# A nanobody against the strand and helices of a DUF1659 protein

The surface this nanobody covers has two parts. One is a strand that offers its backbone for pairing. The other is a helical patch where greasy side chains mingle with acidic ones, interrupted by a short loop. Both belong to a DUF1659 domain-containing protein from Bacillota, of which our sequence may be just one domain.

Target: MSTYTLRRSCRLIDERKNKLDVEYFLIEEFSLKEQCKTYGIKVETRENGKLTDTCSVSDVSVKQDEAIYILEKMADYEVTAVTARDVIEDMAL

Starting nanobody: DVQLVESGGGLVQAGGSLGLSCAASGTRFGPLRMGWYRQAPGKQREMVATSIGGGPPYYADSAKGRFTISRDNAKNTVYLQMNSLKPEDTAVYYCNYAERIEPGVGLIYWGQGTQVTVSS

Predicted complex (target, then binder):
Amino acid sequence: MSTYTLRRSCRLIDERKNKLDVEYFLIEEFSLKEQCKTYGIKVETRENGKLTDTCSVSDVSVKQDEAIYILEKMADYEVTAVTARDVIEDMAL
Amino acid sequence: DVQLVESGGGLVQAGGSLGLSCAASGTRFGPLRMGWYRQAPGKQREMVATSIGGGPPYYADSAKGRFTISRDNAKNTVYLQMNSLKPEDTAVYYCNYAERIEPGVGLIYWGQGTQVTVSS
């Protein structure tokens, strides 16, 4: 069973008033591989309300505060779903 | 007020190299995220390379090992060096510039694009 909690969001607006919305979720689940509760990150990108991209990365950390730190940095830099996996993998190493 | 001007596109044979640049003017908050996207005829625009803050750059799989993004913050300019070009790299290349104006709210800008054509 996985729990998804919206932690951050951002909205980018271009000159033609098109909207790019990004939402960042903390994933909480029991990992059979790690034999404990682990925390992951999900990123959803919407263009003018339509979901266009999503990225889910499970088991980013066994520490909640570490996963939240990564998530918040991604939000601060407005990382979108298309690059999210690479960014998460870089920061978790 | 913000303007992005791409340059450096052109026709090149397969296996060749090309350097793109994009100069940003009129910015208010400095670059948060700059990058390169491309759109081939009949296809959706796709990310090619992204430069985020002071961290390492990120690339699409199709670009890894062949393309290099760099930036000159003093000139508000981002570059894309493209090596080992293939016909499938043919597209209009757009630079992209994002800035944050407050927590959770930002502005995004797109250039007009520069054509890259790779002949076989």

Numbering runs sequentially along each chain, with no antibody scheme. Nothing here is measured: every structure and every binding outcome is a prediction.

At the outset, the binder's CDR3 lies along the target strand at R11 to D14, CDR1 meets target Y77 and E78, and CDR2 and the framework reach across to target V82, D86, V87 and D90. Substitutions are always in the binder, and each mutant is compared with the parent sequence, meaning the best design so far.

## CDR3 along the target strand

We begin with L32N/G104Q/I108H. In CDR1, L32 rests against target Y77 and E78. In CDR3, G104 makes a backbone hydrogen bond to target R11, while I108 makes one to I13 and leans on L12 and D14. With these substitutions present, the binder's hold is predicted to loosen sharply. No reliable bound structure emerges. Making two hydrophobic contacts polar could be costly, as could crowding the glycine site, but the effects can't be separated.

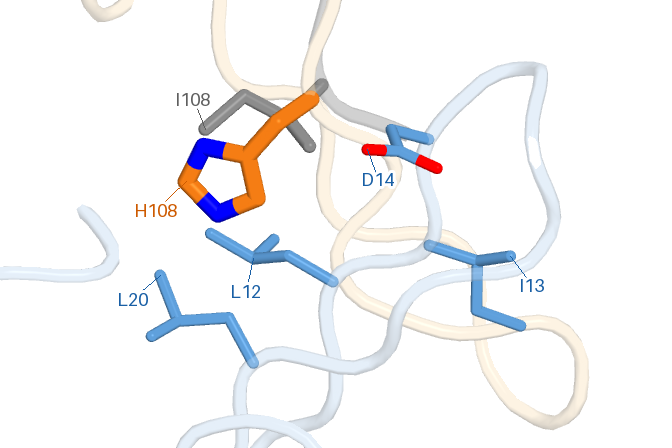
I108H laid onto the parent's pose near target L12, I13, D14 and L20, with the old side chain gray, the new one orange and target residues blue. Throughout, dashed lines are the polar contacts of just the one model drawn; the discussion ignores those that don't recur across predictions.

G104D changes only the glycine that pairs with target R11. The substitution reduces predicted affinity, and the binder's placement becomes uncertain. Glycine can adopt backbone angles that other residues find difficult, and the loop may need that freedom to meet the strand.

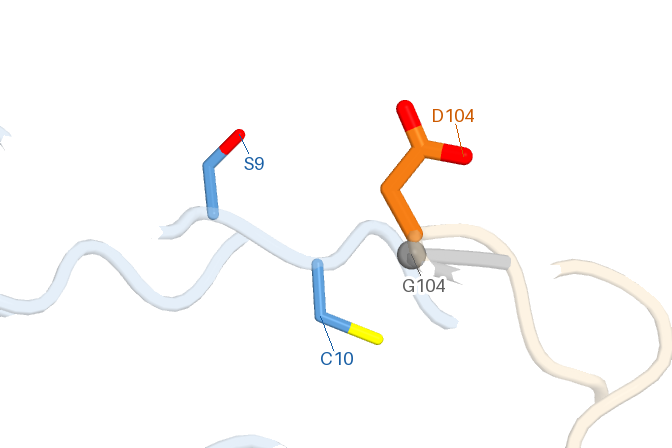
G104D beside target S9 and C10.

G106V/L107I/I108K rewrites three neighbours in CDR3. G106 bonds backbone to backbone with target R11 and I13, L107 grazes L12 and I13, and I108 sits against L12 and D14. Given these changes, we would expect greatly diminished binding. There is no trustworthy pose to inspect. A branched valine might crowd the paired backbones, and lysine might be a poor partner for L12.

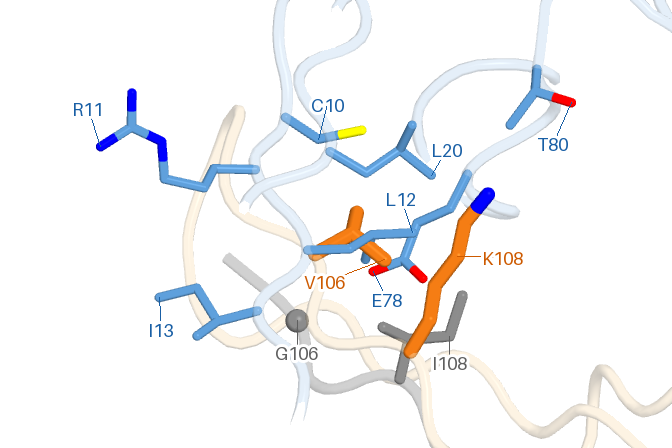
I108K and G106V laid onto the parent's pose near target R11, L12, I13 and E78.

## CDR1 and CDR2 over the helical patch

L32I/I52Y alters two residues that touch target Y77: L32, which also contacts E78, and I52 in CDR2. The predicted affinity is an improvement over the parent, and this mutant becomes the parent sequence. I32 keeps the leucine's partners. Y52 reaches target V79, T83 and V87 and hydrogen bonds to T83, while binder Y58 gains contact with T83 and I108 with L20. A ring tipped with a hydroxyl suits this greasy but partly polar patch, so tyrosine is a plausible contributor, though it isn't tested alone.

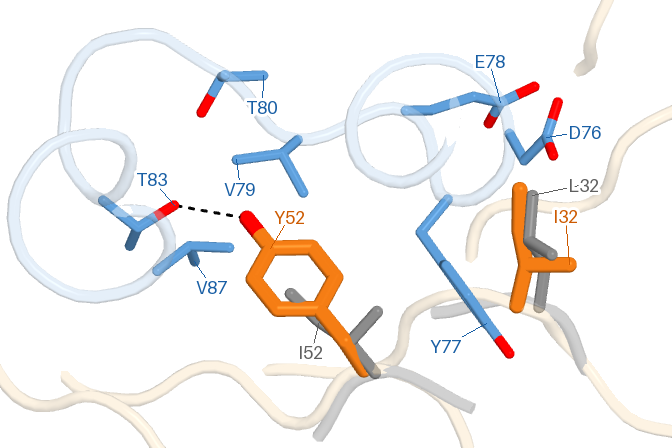
I52Y and L32I with target Y77, E78, V79, T83 and V87.

Next is Y58N/E99R. Binder Y58 lies across target T83, D86, V87 and D90 and hydrogen bonds to D90, whereas E99 in CDR3 only brushes E78. Here predicted binding suffers badly, and no dependable complex forms. Asparagine is probably too short to replace the ring's broad contact, although the charge reversal at 99 may also matter.

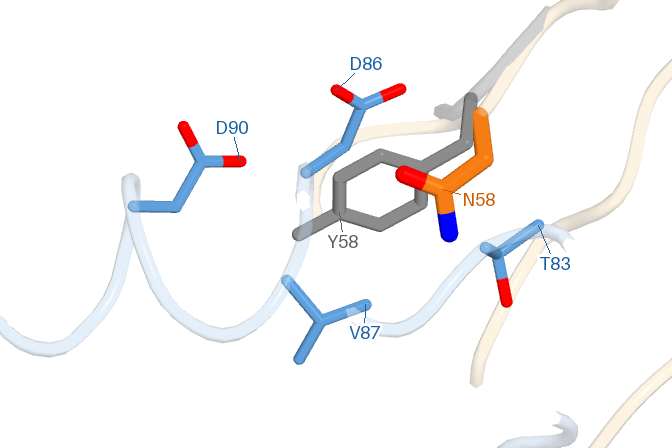
Y58N laid onto the parent's pose by target T83, D86, V87 and D90.

R33Q replaces the CDR1 arginine that hydrogen bonds to the backbone of target E78. Provided glutamine is present, the modelled hold tightens, and we carry R33Q forward. Q33 keeps that bond, and framework K64 gains a salt bridge to target D86. Binder Y52 loses its packing against T83, though not its hydrogen bond, and I108 leaves L20. Since the local bond is unchanged, the gain may come from a smaller, uncharged side chain letting the binder settle differently.

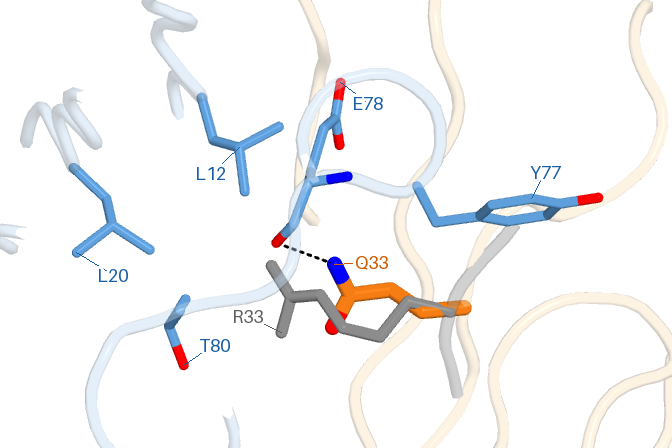
R33Q near target L12, Y77, E78 and T80.

## Around target L12 and E78

Q33W/Y59Q/I108R touches all three CDRs. Q33 bonds to the target's E78 backbone, Y59 skims D86, and I108 rests on L12 and D14. The combination greatly reduces predicted affinity, leaving the pose unresolved. Tryptophan may be too bulky at 33, and arginine may fit poorly against L12.

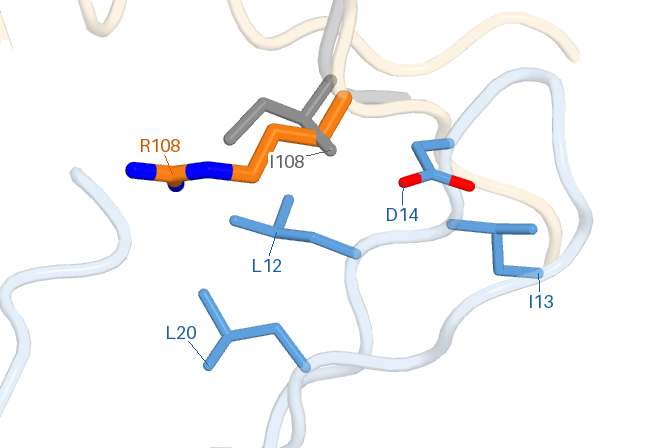
I108R laid onto the parent's pose near target L12, I13, D14 and L20.

V105D/I108R pairs that arginine with a change to V105, which lightly touches target R11 and E78. Given this pair, binding is expected to be much diminished. Again the binder has no convincing placement. Aspartate could repel E78, and the nearby target D14 seems not to be enough to make a positive charge at 108 pay, but neither substitution is isolated.

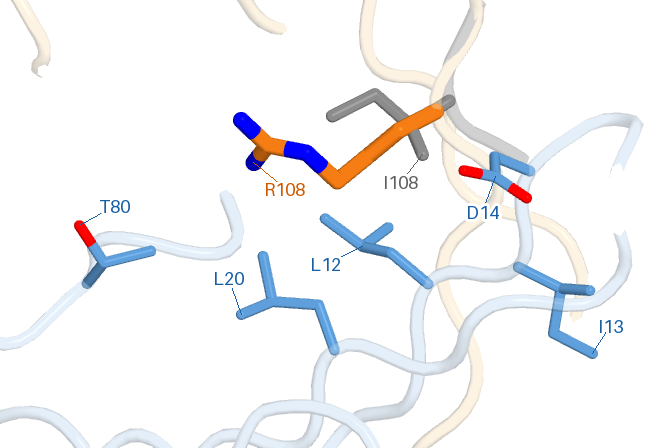
I108R laid onto the parent's pose, with target L12, D14, L20 and T80.

A98V enlarges a CDR3 alanine that just reaches target E78. The predicted affinity shows no real departure from the parent, which we keep. V98 grazes L12 as well as E78, binder Q33 adds a bond to the Y77 backbone, and Y52 regains packing on T83. There appears to be room for valine, but the extra contacts bring no clear benefit.

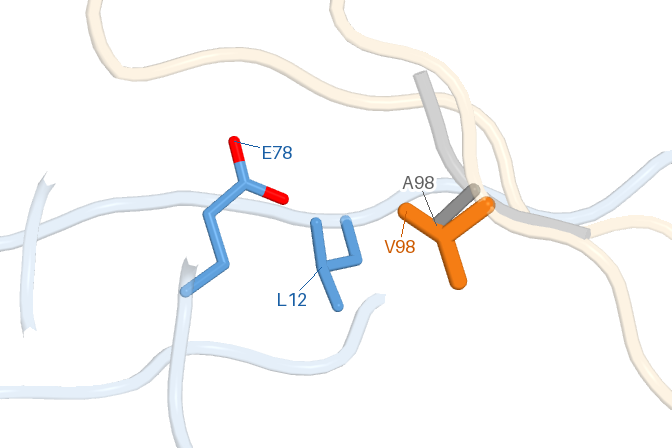
A98V next to target L12 and E78.

Y59K/G104Y/G106D replaces Y59, at the fringe of target D86, and both strand-pairing glycines, G104 opposite R11 and G106 opposite R11 and I13. For this trio, modelled binding suffers heavily, with no credible docking. Losing G104 fits the earlier G104D result, and aspartate at 106 would bring a negative charge close to target E78.

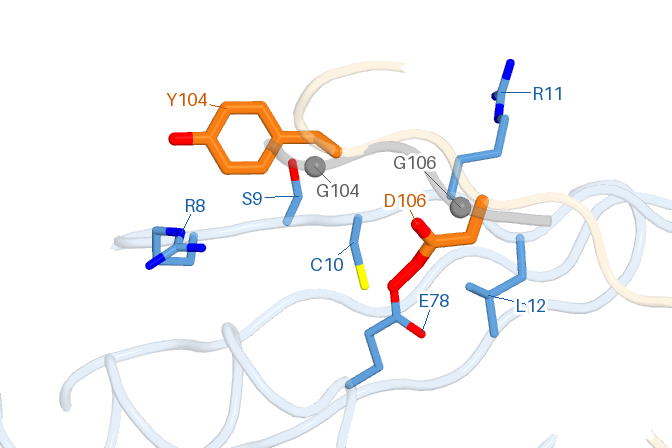
G106D and G104Y near target S9, C10, R11, L12 and E78.

## The CDR2 tyrosines

Y52G/Y58L replaces two rings. Y52 now touches target Y77 and V79 and bonds to T83, while Y58 spans T83 to D90 and bonds to D90. With both changes, the hold is predicted to loosen drastically. The pose is too uncertain to read. Glycine has no side chain to pack and leucine has no hydroxyl, so much of the grip on the helix probably disappears.

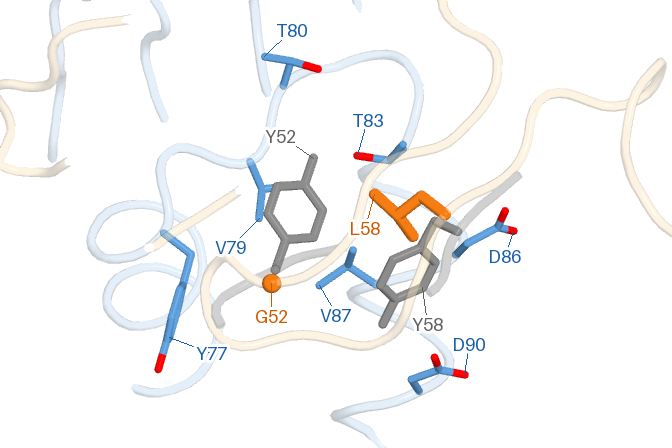
Y58L and Y52G laid onto the parent's pose over target V79, T83, V87 and D90.

I32L/Y52I/Y58F restores the starting residues at 32, which touches target Y77 and E78, and at 52, which bonds to T83. It also removes the Y58 hydroxyl that meets D90. These substitutions sharply reduce predicted affinity, and no firm pose is found. The starting design docks with L32 and I52, which casts suspicion on the missing Y58 hydroxyl, but undoing the earlier gain presumably costs something too.

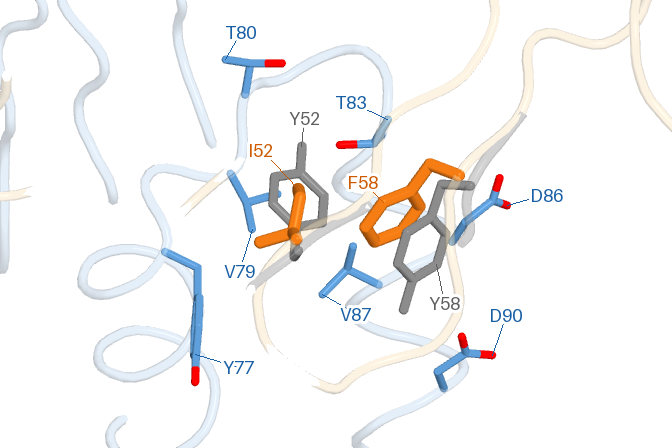
Y58F and Y52I laid onto the parent's pose over target Y77, T83, D86 and D90.

## Where CDR1 and CDR3 meet the target loop

In Q33K/G53E/V105H, the outgoing Q33 bonds to the target's E78 backbone, G53 in CDR2 brushes Y77, and V105 skirts R11 and E78. Given all three changes, we would expect far weaker binding. No settled complex shows us why. Lysine restores a positive charge at 33, and glutamate adds bulk and negative charge beside an acidic region, so there are several suspects.

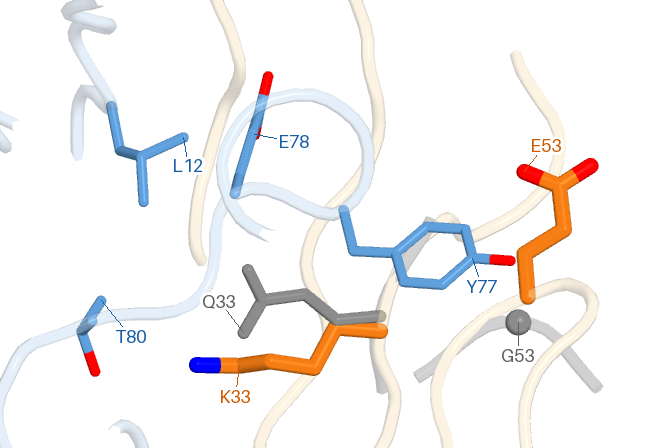
Q33K and G53E near target L12, Y77, E78 and T80.

Q33Y puts a ring in place of the glutamine that bonds to target E78. The predicted affinity is a decline from the parent. Y33 loses that bond and leans on target L12, while binder R100 gains packing on D76 and L107 on I13. The added contacts don't compensate, perhaps because a rigid ring fits awkwardly between the target's strand and loop.

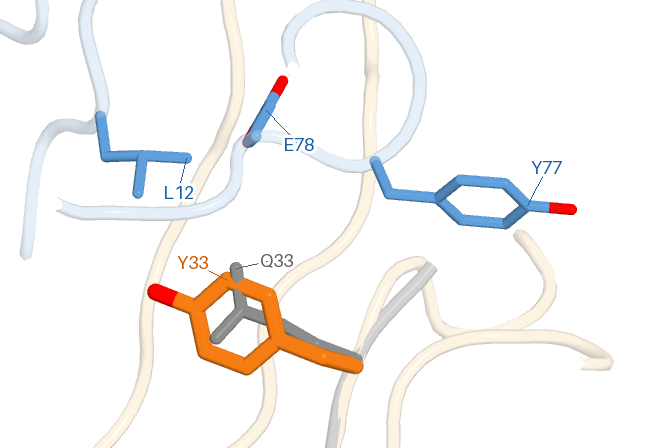
Q33Y with target L12, Y77 and E78.

I32V/I108F shrinks the residue on target Y77 and E78 and enlarges the one on L12 and D14. On this pairing, predicted binding suffers. V32 keeps the same partners. F108 retains its backbone bond and extends its packing to I13 and L20, but binder Y109 loses contact with target E15. The larger ring may displace its neighbour, or valine may fill its site less well.

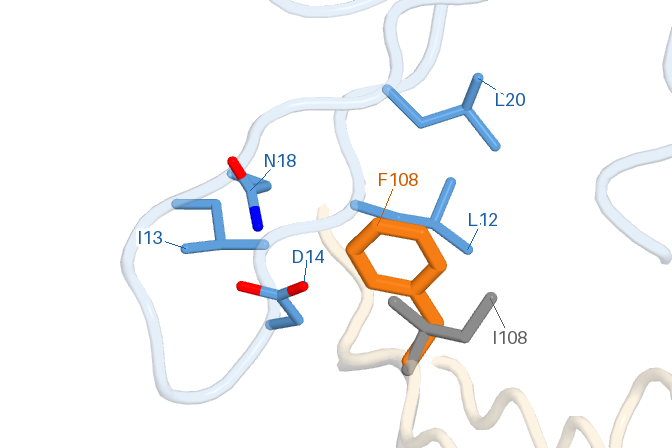
I108F among target L12, I13, D14, N18 and L20.

Q33M swaps the amide that bonds to the target's E78 backbone for a flexible, nonpolar chain. With methionine present, the modelled hold stays about the same, so the parent is unchanged. M33 makes no lasting target contact, and the salt bridge from binder K64 to D86 disappears. Neither interaction seems essential. Taken with arginine and tyrosine, this suggests that a slim, neutral side chain matters more at 33 than the hydrogen bond.

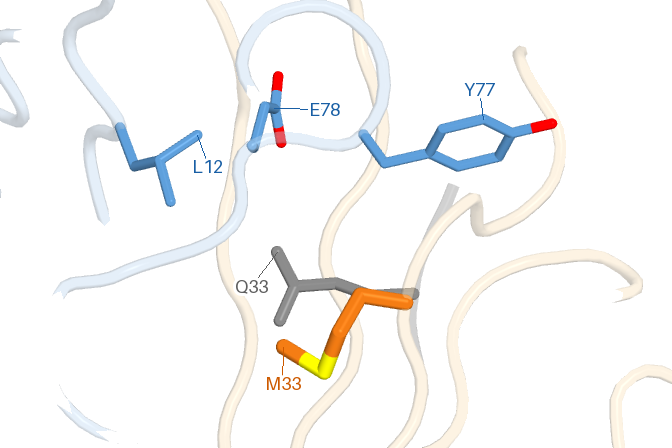
Q33M near target L12, Y77 and E78.

P56M/Y59F/G106S changes two CDR2 residues that skim the target helix, P56 at D90 and Y59 at D86, along with the glycine paired to R11 and I13. The combination enhances predicted affinity and becomes the parent sequence. M56 has no persistent contact, and F59 still only grazes D86. S106 keeps the backbone pairing, packs against L12 and hydrogen bonds to E78. Binder Q33 and Y52 also gain bonds to the backbones of Y77 and T80, respectively. Serine looks small enough to fit while linking strand to loop, though the CDR2 changes may share the credit.

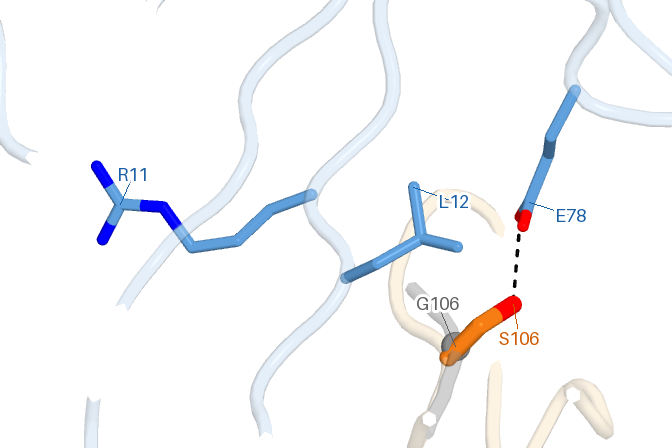
G106S with target R11, L12 and E78.

## The whole interface

The best design overall carries L32I/R33Q/I52Y/P56M/Y59F/G106S. It is predicted to bind far better than the starting nanobody, with a confidently modelled interface.

Final nanobody: DVQLVESGGGLVQAGGSLGLSCAASGTRFGPIQMGWYRQAPGKQREMVATSYGGGMPYFADSAKGRFTISRDNAKNTVYLQMNSLKPEDTAVYYCNYAERIEPGVSLIYWGQGTQVTVSS

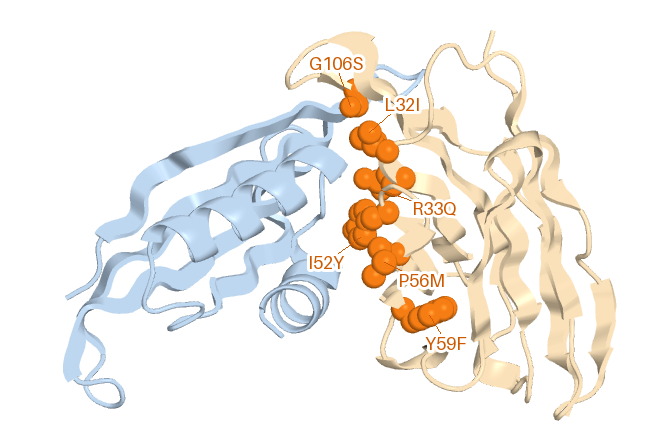
The final complex, with the target pale blue, the binder pale orange and side chains that differ from the start as orange spheres.

Along the target strand, the predictions favor a CDR3 that pairs its backbone with R11 and I13 through positions 104, 106 and 108. That means glycine at 104, a small residue such as serine at 106, and isoleucine at 108 against L12. Every mutant that replaces G104 or I108 fares worse, although only G104 is changed alone.

Over the helical patch, they favor tyrosines at 52 and 58, with rings covering target V79, T83 and V87 and hydroxyls available to T83 and D90. Binder M47 on V82, K64 near D86 and R100 at the D76 backbone round out the contact. Between the two regions, the preference is for an aliphatic residue such as isoleucine at 32 and a slender, uncharged one at 33, either glutamine or methionine.

The predictions argue against rings or positive charge at 33, against stripping the CDR2 tyrosines, and against introducing charges into the stretch of CDR3 that follows the strand. On this target, additional contacts alone are no guarantee of better predicted binding.